# Tuning an antibody Fv against a DUF1488 protein

The target is a DUF1488 domain-containing protein from Noviherbaspirillum, and the sequence may cover just one domain of it.

Target sequence: MNQPVSTPRLSPEGVAFTVVVDYARHDCLITTQALCKLRAFDSNDPDADIMGIFKAFEANIHGIARRLAAAGVAGSPLVLRPETFTSPRTQ

The binder is an antibody Fv, starting from these chains: VH: EVKLEESGGGLVQPGGSMKLSCVASGFKLSDVETNWVRQSPEKGLDWVAEISNKDDKVVTHYAESVKGRFTISRDDSKNSVYLQMNNLRPEDTGIYYCTPFTPFQDYWGQGTLVTVSA VL: DVVMTQTPLSLPVSLGDQASISCRSSQSLLYSNGDTWLHWFLQKPGQSPKLLIYKVSIRGSGVPERFSGSGSGTDFTLKISRVEAEDLGVYFCSQDNYESLTFGGGTKLEIK

Predicted complex (target, then binder):
Amino acid sequence: MNQPVSTPRLSPEGVAFTVVVDYARHDCLITTQALCKLRAFDSNDPDADIMGIFKAFEANIHGIARRLAAAGVAGSPLVLRPETFTSPRTQ
Amino acid sequence: EVKLEESGGGLVQPGGSMKLSCVASGFKLSDVETNWVRQSPEKGLDWVAEISNKDDKVVTHYAESVKGRFTISRDDSKNSVYLQMNNLRPEDTGIYYCTPFTPFQDYWGQGTLVTVSA
Amino acid sequence: DVVMTQTPLSLPVSLGDQASISCRSSQSLLYSNGDTWLHWFLQKPGQSPKLLIYKVSIRGSGVPERFSGSGSGTDFTLKISRVEAEDLGVYFCSQDNYESLTFGGGTKLEIK
């Protein structure tokens, strides 16, 4: 049975969204800076809508959030920052 | 459309030098982490070098096997990344790929062949 | 450097079979924030490598659902639920958790 996907919501800090892991709902936030890191190859729209970037990578963002929540990463909301997408090797 | 082209490979004797180029269109190489990765039948995929930015400074890293011999660099005005290779050895033989990485996506050119042989 | 060991080196299959490829790292790939920086690449015949799986289990862009990744710590698995002809090629795992990016030696998926 598929649970309803909550509607992502723009906020001052980025995009708020929800994932479900083991029947538990997790509130999440991906920061604007993290979304901009995901858009690095899209040079055709330098003023790209933050929600547009989120929608373009929505399934991947949900996958990352679900994996972190399943690993027990603390926080409410669970926040995805640029560091979430930057390997420890290059930090 | 994103496009990458590696060039500059060829045949070179041990101890020689060679400079590889990678030209991108459709995005800025200064906005992403770019790696050189080489491939040979003996070693498979073998990471060589990385160039990126941190705090508005160019940051480079090298595989131990190439430190002191290879230099990665970038020319933003030409949207190009280079690999200067000095004191080449037979084990440096392989197809060299320029590969910009972002999360969930990668782009690789077709590669440029470097053969180091007497 | 972190050594990545893949097994098997060659995996002969019939189309429609399930396939399973193992990757082991010489050090734990679990980072302090709970992330695991283990990736999978596929190189089809005559092509450059392409990202298949990001961070253990996240499919790259355009990757079919028949591909799945799992594992933790030092032991990781890539599974293909039903092999198709387009899946043939060499699979590489890699780690991006330590200063050097390192790759496994590859697993060639080929027809029996």

The site combines helical residues, including Leu38, Phe57, Asn60, Ile64 and Phe85, with loop residues around Phe41 and from Thr86 to Gln91. Binder residues always carry a VH or VL label here, and unlabelled residues belong to the target. Numbering runs sequentially along each chain, without an antibody numbering scheme.

Each candidate is built on, and compared with, the best design so far, called the parent. All structures and binding outcomes are computational estimates, and none has been measured.

## Candidate 1

After changing VH proline 103 to arginine and VL tyrosine 31 to glutamate, predicted affinity for the target is lower. The arginine keeps the proline's contacts with Leu38 and Phe85 and adds hydrogen bonds, but brings a positive charge near Lys37. VL Glu31 still rests against Pro88, while VH Glu50 loses its salt bridge to Arg89. Repulsion may contribute, though either substitution could be responsible. The parent stays.

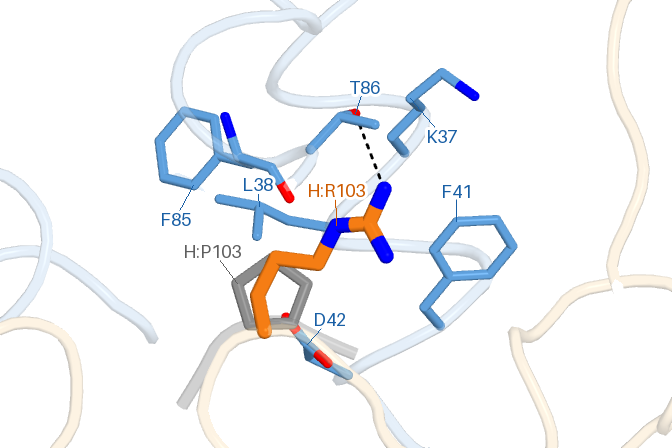
VH proline 103 to arginine near Lys37, Leu38, Phe85 and Thr86, with the old side chain gray, the new one orange and target residues blue. In every panel, a dashed line is a polar contact in that particular model; a bond that most other predictions lack is treated as absent in the text.

## Candidate 2

With VH glutamate 50 to arginine and VH phenylalanine 104 to tryptophan, affinity is estimated to be far lower than the parent's. The complex cannot be modelled reliably, so only the old contacts offer clues. VH Glu50 pairs with Arg89, which an arginine could repel. VH Phe104 sits among Leu38, Asn60, Ile64 and Phe85, where tryptophan may be too large. Both are dropped.

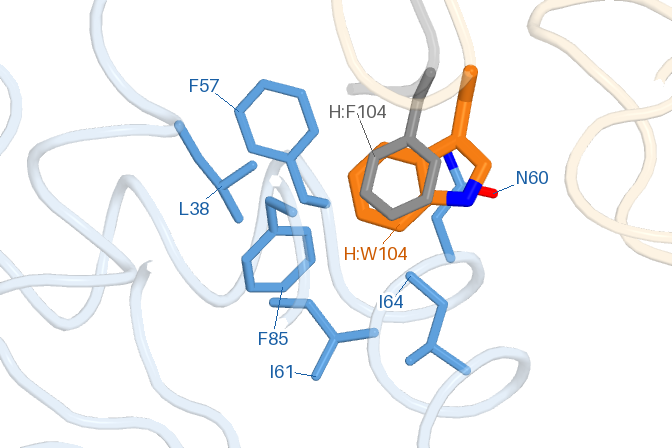
VH phenylalanine 104 to tryptophan, with Leu38, Phe57, Asn60, Ile64 and Phe85.

## Candidate 3

Once VH phenylalanine 101 becomes asparagine and VL glutamate 99 becomes lysine, binding is expected to stay level with the parent. VH position 101 only grazes Phe41 either way. VL Lys99 hydrogen bonds to Arg89 through its backbone, which needs no particular side-chain charge. The VH Glu50 salt bridge disappears, so gains and losses may cancel. Neither substitution is kept.

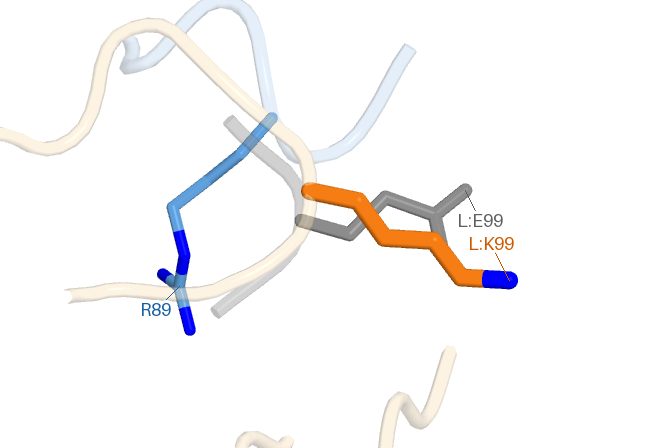
VL glutamate 99 to lysine beside Arg89.

## Candidate 4

Introducing VL tyrosine 54 to phenylalanine and VL isoleucine 58 to valine leaves predicted affinity about the same. These conservative CDR-L2 substitutions preserve their contacts: the ring still meets Ile64, and valine still covers Asn60, Gly63 and Ile64. The lost hydroxyl and methyl groups appear dispensable. The parent stays.

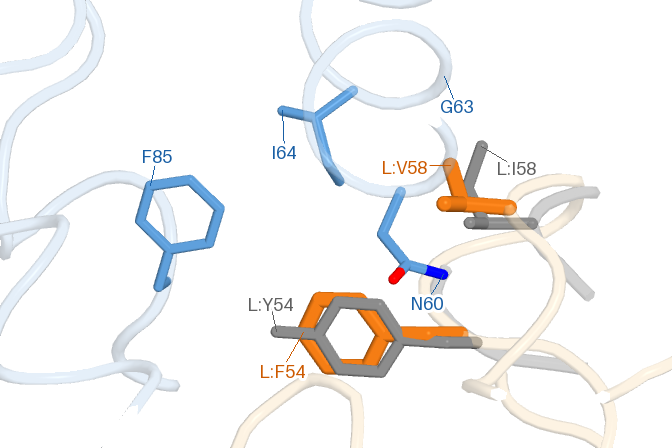
VL tyrosine 54 to phenylalanine and VL isoleucine 58 to valine, with Asn60, Gly63, Ile64 and Phe85.

## Candidate 5

After changing VH threonine 102 to phenylalanine, modelled affinity is essentially unchanged. Both side chains lie against Phe41. With the larger ring present, VH Pro103 gains contact with Phe41 while VH Phe27 and VH Pro100 lose it. The extra bulk seems merely to redistribute the packing, and it is not kept.

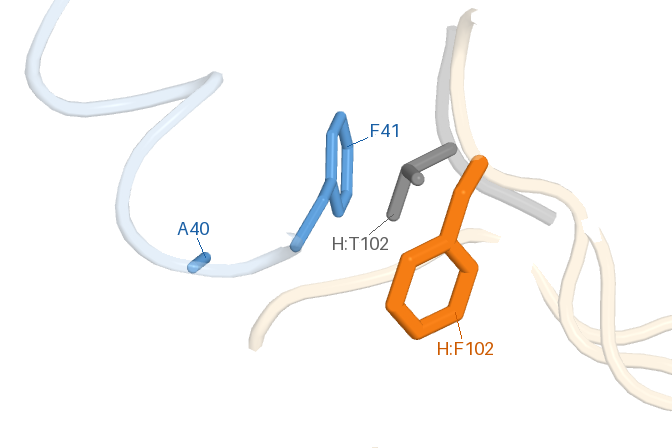
VH threonine 102 to phenylalanine beside Ala40 and Phe41.

## Candidate 6

With VL asparagine 33 to glycine and VL tyrosine 54 to aspartate, estimated affinity is close to the parent's. VL Asn33 only brushes Leu68 and Val73, so glycine has little to give up. Aspartate loses most of the tyrosine's contact with Ile64, suggesting that this ring is not essential, although other shifts may compensate. The parent stays.

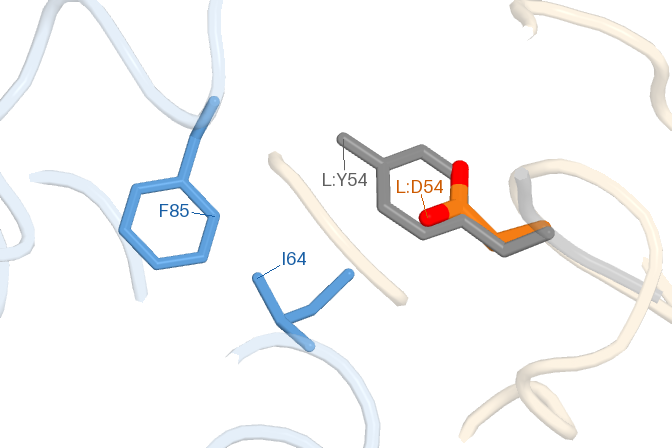
VL tyrosine 54 to aspartate, with Ile64 and Phe85.

## Candidate 7

Once VH aspartate 31 becomes serine and VL aspartate 96 becomes asparagine, binding is expected to decrease. The serine settles more firmly against Ala40. In CDR-L3, however, VL Asp96 hydrogen bonds to Ser87 and forms a salt bridge with Arg89, whereas neutral asparagine only skims that loop. Losing those polar contacts is the likelier cause, and the pair is discarded.

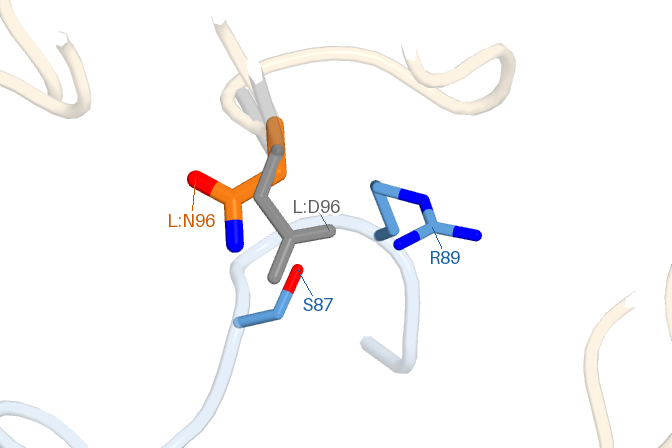
VL aspartate 96 to asparagine, with Ser87 and Arg89.

## Candidate 8

Introducing VH phenylalanine 27 to leucine and VL tyrosine 31 to tryptophan lowers predicted affinity. Leucine gives up the aromatic contact with Phe41, and VH Pro100 and VH Gln105 lose touch with that ring too. Tryptophan meets Pro88 just as tyrosine does. Thinner coverage of Phe41 is a plausible cause, but the tryptophan cannot be cleared. Neither is kept.

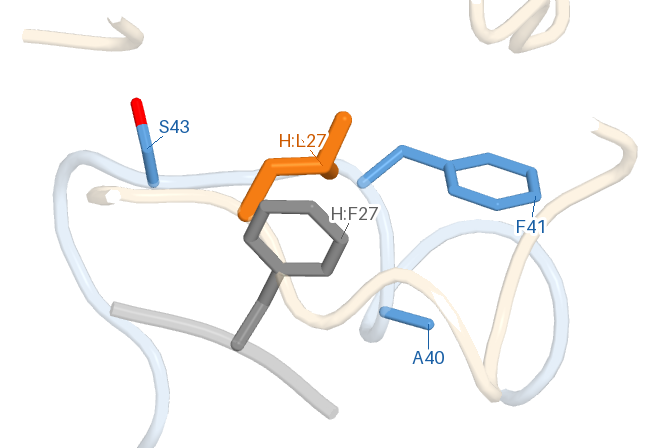
VH phenylalanine 27 to leucine, with Ala40, Phe41 and Ser43.

## Candidate 9

After changing VH phenylalanine 104 to proline and VL glutamate 99 to leucine, predicted affinity is lower. Proline reaches Phe57 and Asn60 but loses Leu38, Ile64 and Phe85, and neighbouring VH Pro103 also lets go of Leu38 and Phe85. VL position 99 stays marginal to Arg89. An underfilled hydrophobic patch probably explains the drop. The parent stays.

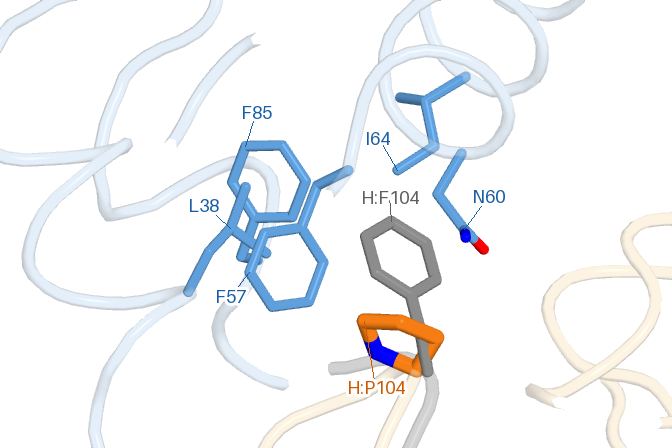
VH phenylalanine 104 to proline, with Leu38, Phe57, Asn60, Ile64 and Phe85.

## Candidate 10

With VH valine 32 to leucine, affinity is estimated to be close to the parent's. Valine touches Phe41, while leucine makes no consistent target contact here. The other residues around Phe41 hold their contacts, which may be why the loss is tolerated. Valine is retained.

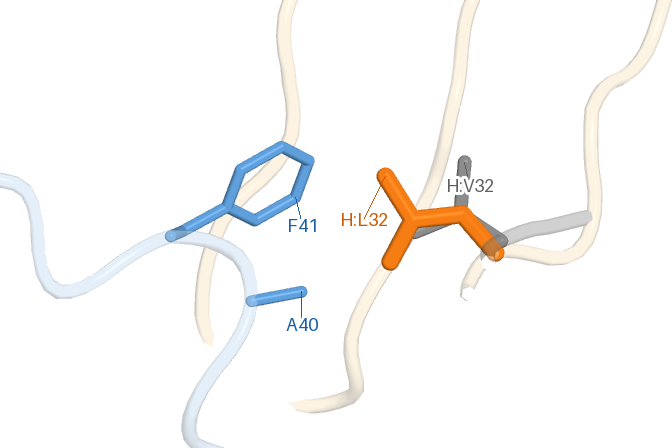
VH valine 32 to leucine near Ala40 and Phe41.

## Candidate 11

Once VL tyrosine 31 becomes histidine, binding is expected to increase. Both rings lie against Pro88, and the only other difference is that VL Trp37 loses contact with Thr84. The contacts do not explain the gain, but this lone substitution earns the credit. A compact ring may suit the spot, consistent with the earlier pairs containing glutamate or tryptophan here. This candidate becomes the parent.

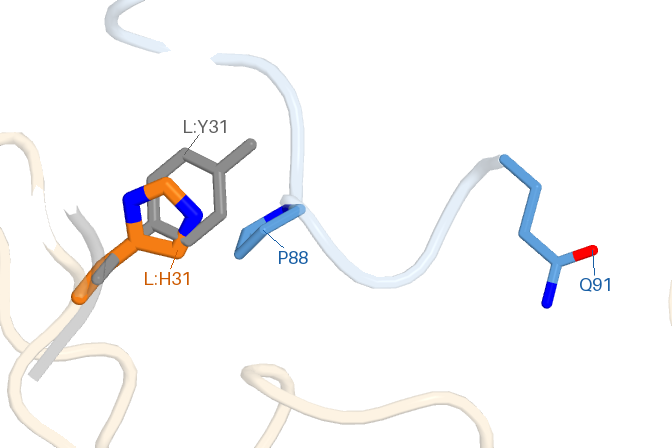
VL tyrosine 31 to histidine, with Pro88 and Gln91.

## Candidate 12

Introducing VH glycine 26 to lysine and VH valine 32 to leucine decreases predicted affinity. The glycine grazes Phe41, whereas lysine finds no lasting partner. This time leucine keeps the contact with Phe41. Since leucine alone is neutral on the earlier parent, suspicion falls on lysine, perhaps because CDR-H1 benefits from glycine's flexibility. Both are dropped.

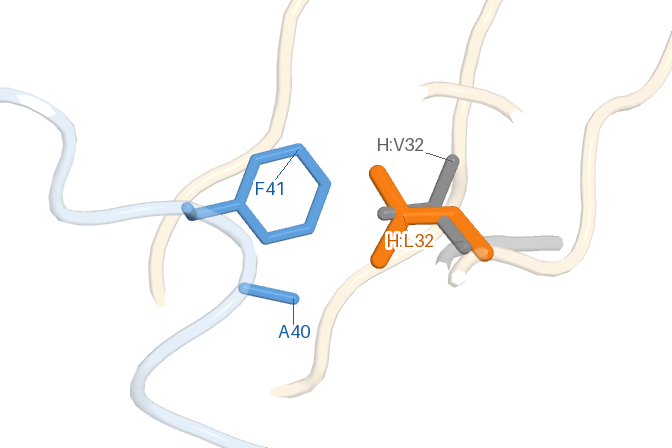
VH valine 32 to leucine beside Ala40 and Phe41.

## Candidate 13

After changing VH threonine 102 to glycine and VL asparagine 97 to leucine, predicted affinity is higher. Glycine largely withdraws from Phe41. Leucine turns a glancing contact into packing against Pro88, a good partner for a nonpolar side chain, and its backbone hydrogen bonds to that of Arg89. The closer hold on this loop may drive the gain, though neither substitution is tested alone. Both pass into the new parent.

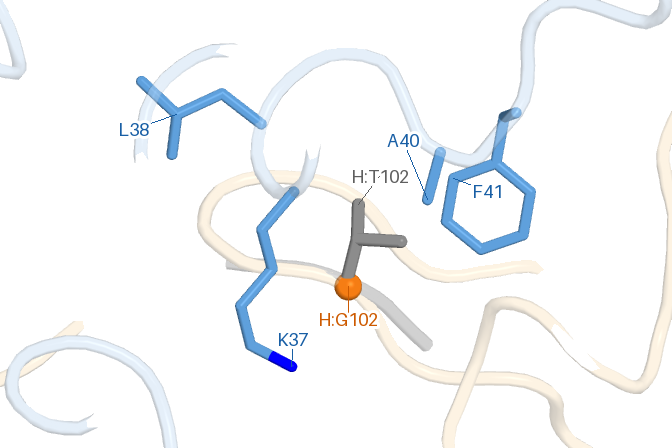
VH threonine 102 to glycine, with Lys37, Leu38, Ala40 and Phe41.

## Candidate 14

With VH valine 32 to aspartate and VH tyrosine 107 to phenylalanine, estimated affinity is far lower than the parent's. No trustworthy binding arrangement emerges. In the parent, both residues meet Phe41 and the valine also touches Ala40. Putting a charge against that nonpolar surface looks more disruptive than removing a hydroxyl, but this remains an inference. The parent stays.

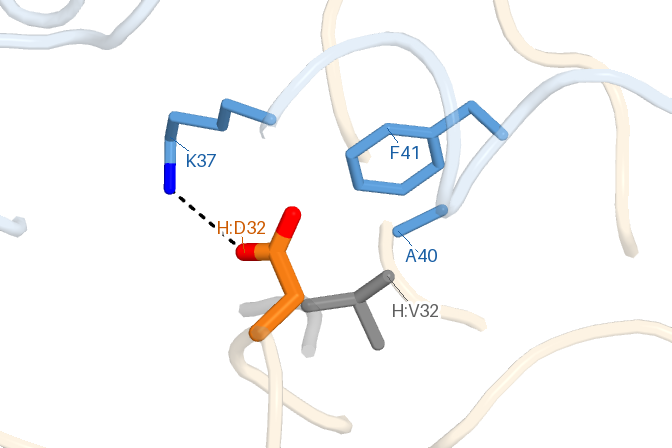
VH valine 32 to aspartate, with Lys37, Ala40 and Phe41.

## Candidate 15

Once VH serine 52 becomes arginine and VL asparagine 33 becomes lysine, binding is expected to increase. Serine makes no regular target contact, but the long arginine reaches the backbone of Ser87 with a hydrogen bond, despite approaching the like-charged Arg89. Lysine remains peripheral, brushing Leu68, Val73 and now the oppositely charged Glu83. Either could help, and both are carried forward.

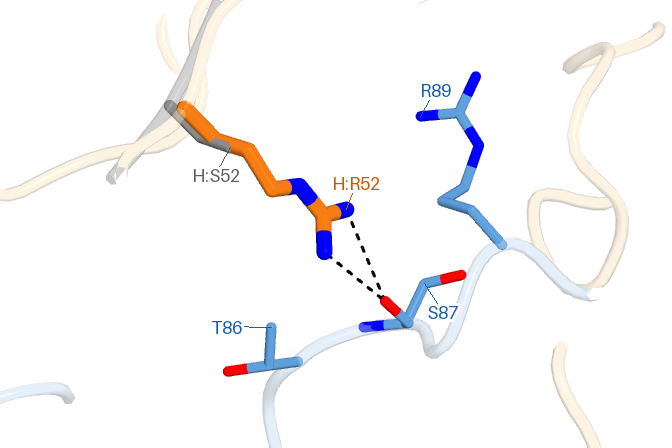
VH serine 52 to arginine, with Thr86, Ser87 and Arg89.

## Candidate 16

Introducing VH phenylalanine 104 to tyrosine sharply decreases predicted affinity. The ring keeps its contacts with Leu38, Phe57, Asn60, Ile64 and Phe85, and even adds a hydrogen bond to the Asn60 backbone. Elsewhere, VH Phe27 loses Phe41. These contacts alone do not account for so large a drop. Crowding a hydroxyl into a mostly nonpolar patch may cost more than the new bond repays. Phenylalanine is retained.

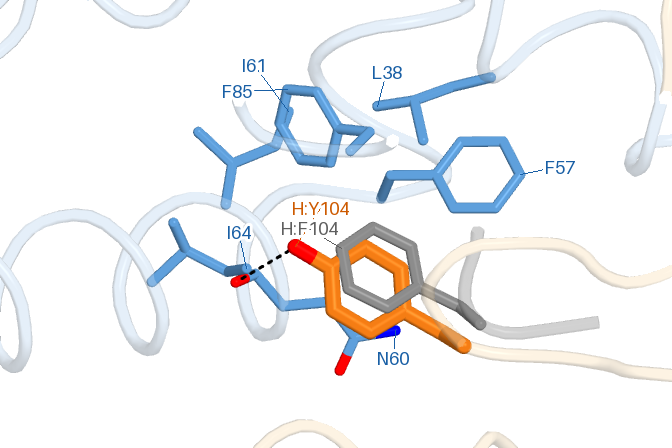
VH phenylalanine 104 to tyrosine, with Leu38, Phe57, Asn60, Ile64 and Phe85.

## Candidate 17

After changing VH glutamate 50 to aspartate and VL leucine 97 to alanine, predicted affinity is lower. The shorter acid preserves the salt bridge to Arg89. Alanine, however, loses the packing against Pro88 and the backbone hydrogen bonds with Arg89 and Thr90, while VH Arg52 loses its bond to Ser87. This supports a role for leucine without isolating it. The parent stays.

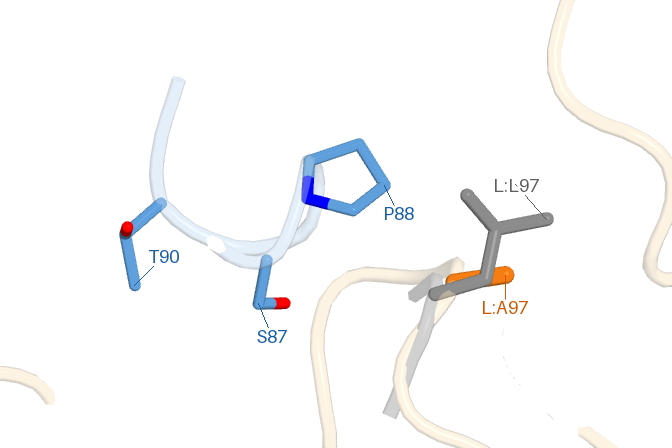
VL leucine 97 to alanine, with Ser87, Pro88 and Thr90.

## Candidate 18

With VL valine 56 to glutamine and VL leucine 101 to glutamate, affinity is estimated to be lower than the parent's. Glutamine trades packing against Arg67 for a hydrogen bond, and glutamate turns a faint contact with Arg89 into a salt bridge. Meanwhile, VH Phe27 loses Phe41 and VL Lys55 loses Ile64. The new polar contacts may not repay the lost packing and the cost of shedding water. Neither substitution is kept.

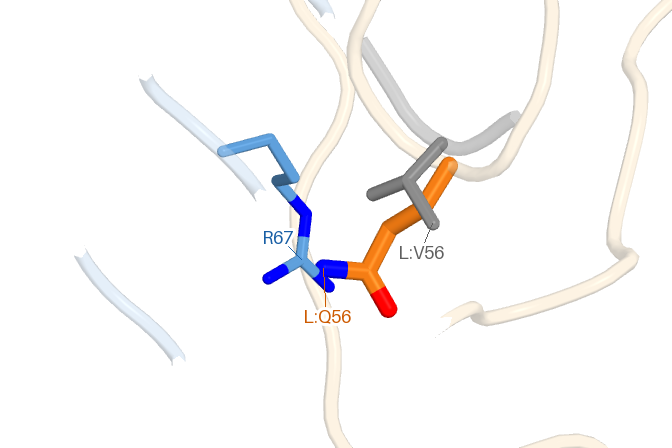
VL valine 56 to glutamine beside Arg67.

## The final design

Candidate 15 is the best overall, predicted to bind far better than the starting Fv, with a confidently modelled interface. It carries VH serine 52 to arginine, VH threonine 102 to glycine, VL tyrosine 31 to histidine, VL asparagine 33 to lysine and VL asparagine 97 to leucine.

Final sequences: VH: EVKLEESGGGLVQPGGSMKLSCVASGFKLSDVETNWVRQSPEKGLDWVAEIRNKDDKVVTHYAESVKGRFTISRDDSKNSVYLQMNNLRPEDTGIYYCTPFGPFQDYWGQGTLVTVSA VL: DVVMTQTPLSLPVSLGDQASISCRSSQSLLHSKGDTWLHWFLQKPGQSPKLLIYKVSIRGSGVPERFSGSGSGTDFTLKISRVEAEDLGVYFCSQDLYESLTFGGGTKLEIK

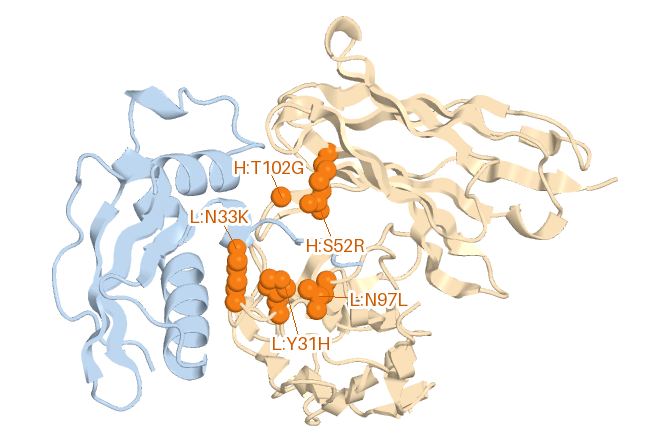
The whole final complex, with the target pale blue, the binder pale orange and side chains that differ from the start shown as orange spheres.

## What this target wants from a binder

The predictions favor phenylalanine at VH 104 for the hydrophobic patch formed by Leu38, Phe57, Ile64 and Phe85, with VH Pro103 alongside. Around Phe41, they favor aromatic and nonpolar partners, including VH Phe27, VH Val32 and VH Tyr107, with no need for bulk at VH 102.

The loop from Ser87 to Thr90 appears to want mixed chemistry. The favored design offers VL His31, VL Trp37 and VL Leu97 against Pro88, hydrogen bonds to Ser87 from VH Arg52 and the VL Asp96 backbone, and an acid at VH 50 for Arg89. VL positions 54 and 58 look more forgiving.

The clearest thing to avoid is tyrosine at VH 104. Paired substitutions also argue against tryptophan or proline there, a charge at VH 26 or VH 32, arginine at VH 50 or VH 103, asparagine at VL 96 and alanine at VL 97. An added hydrogen bond or salt bridge does not by itself improve predicted binding, so preserve the nonpolar fit when adding one.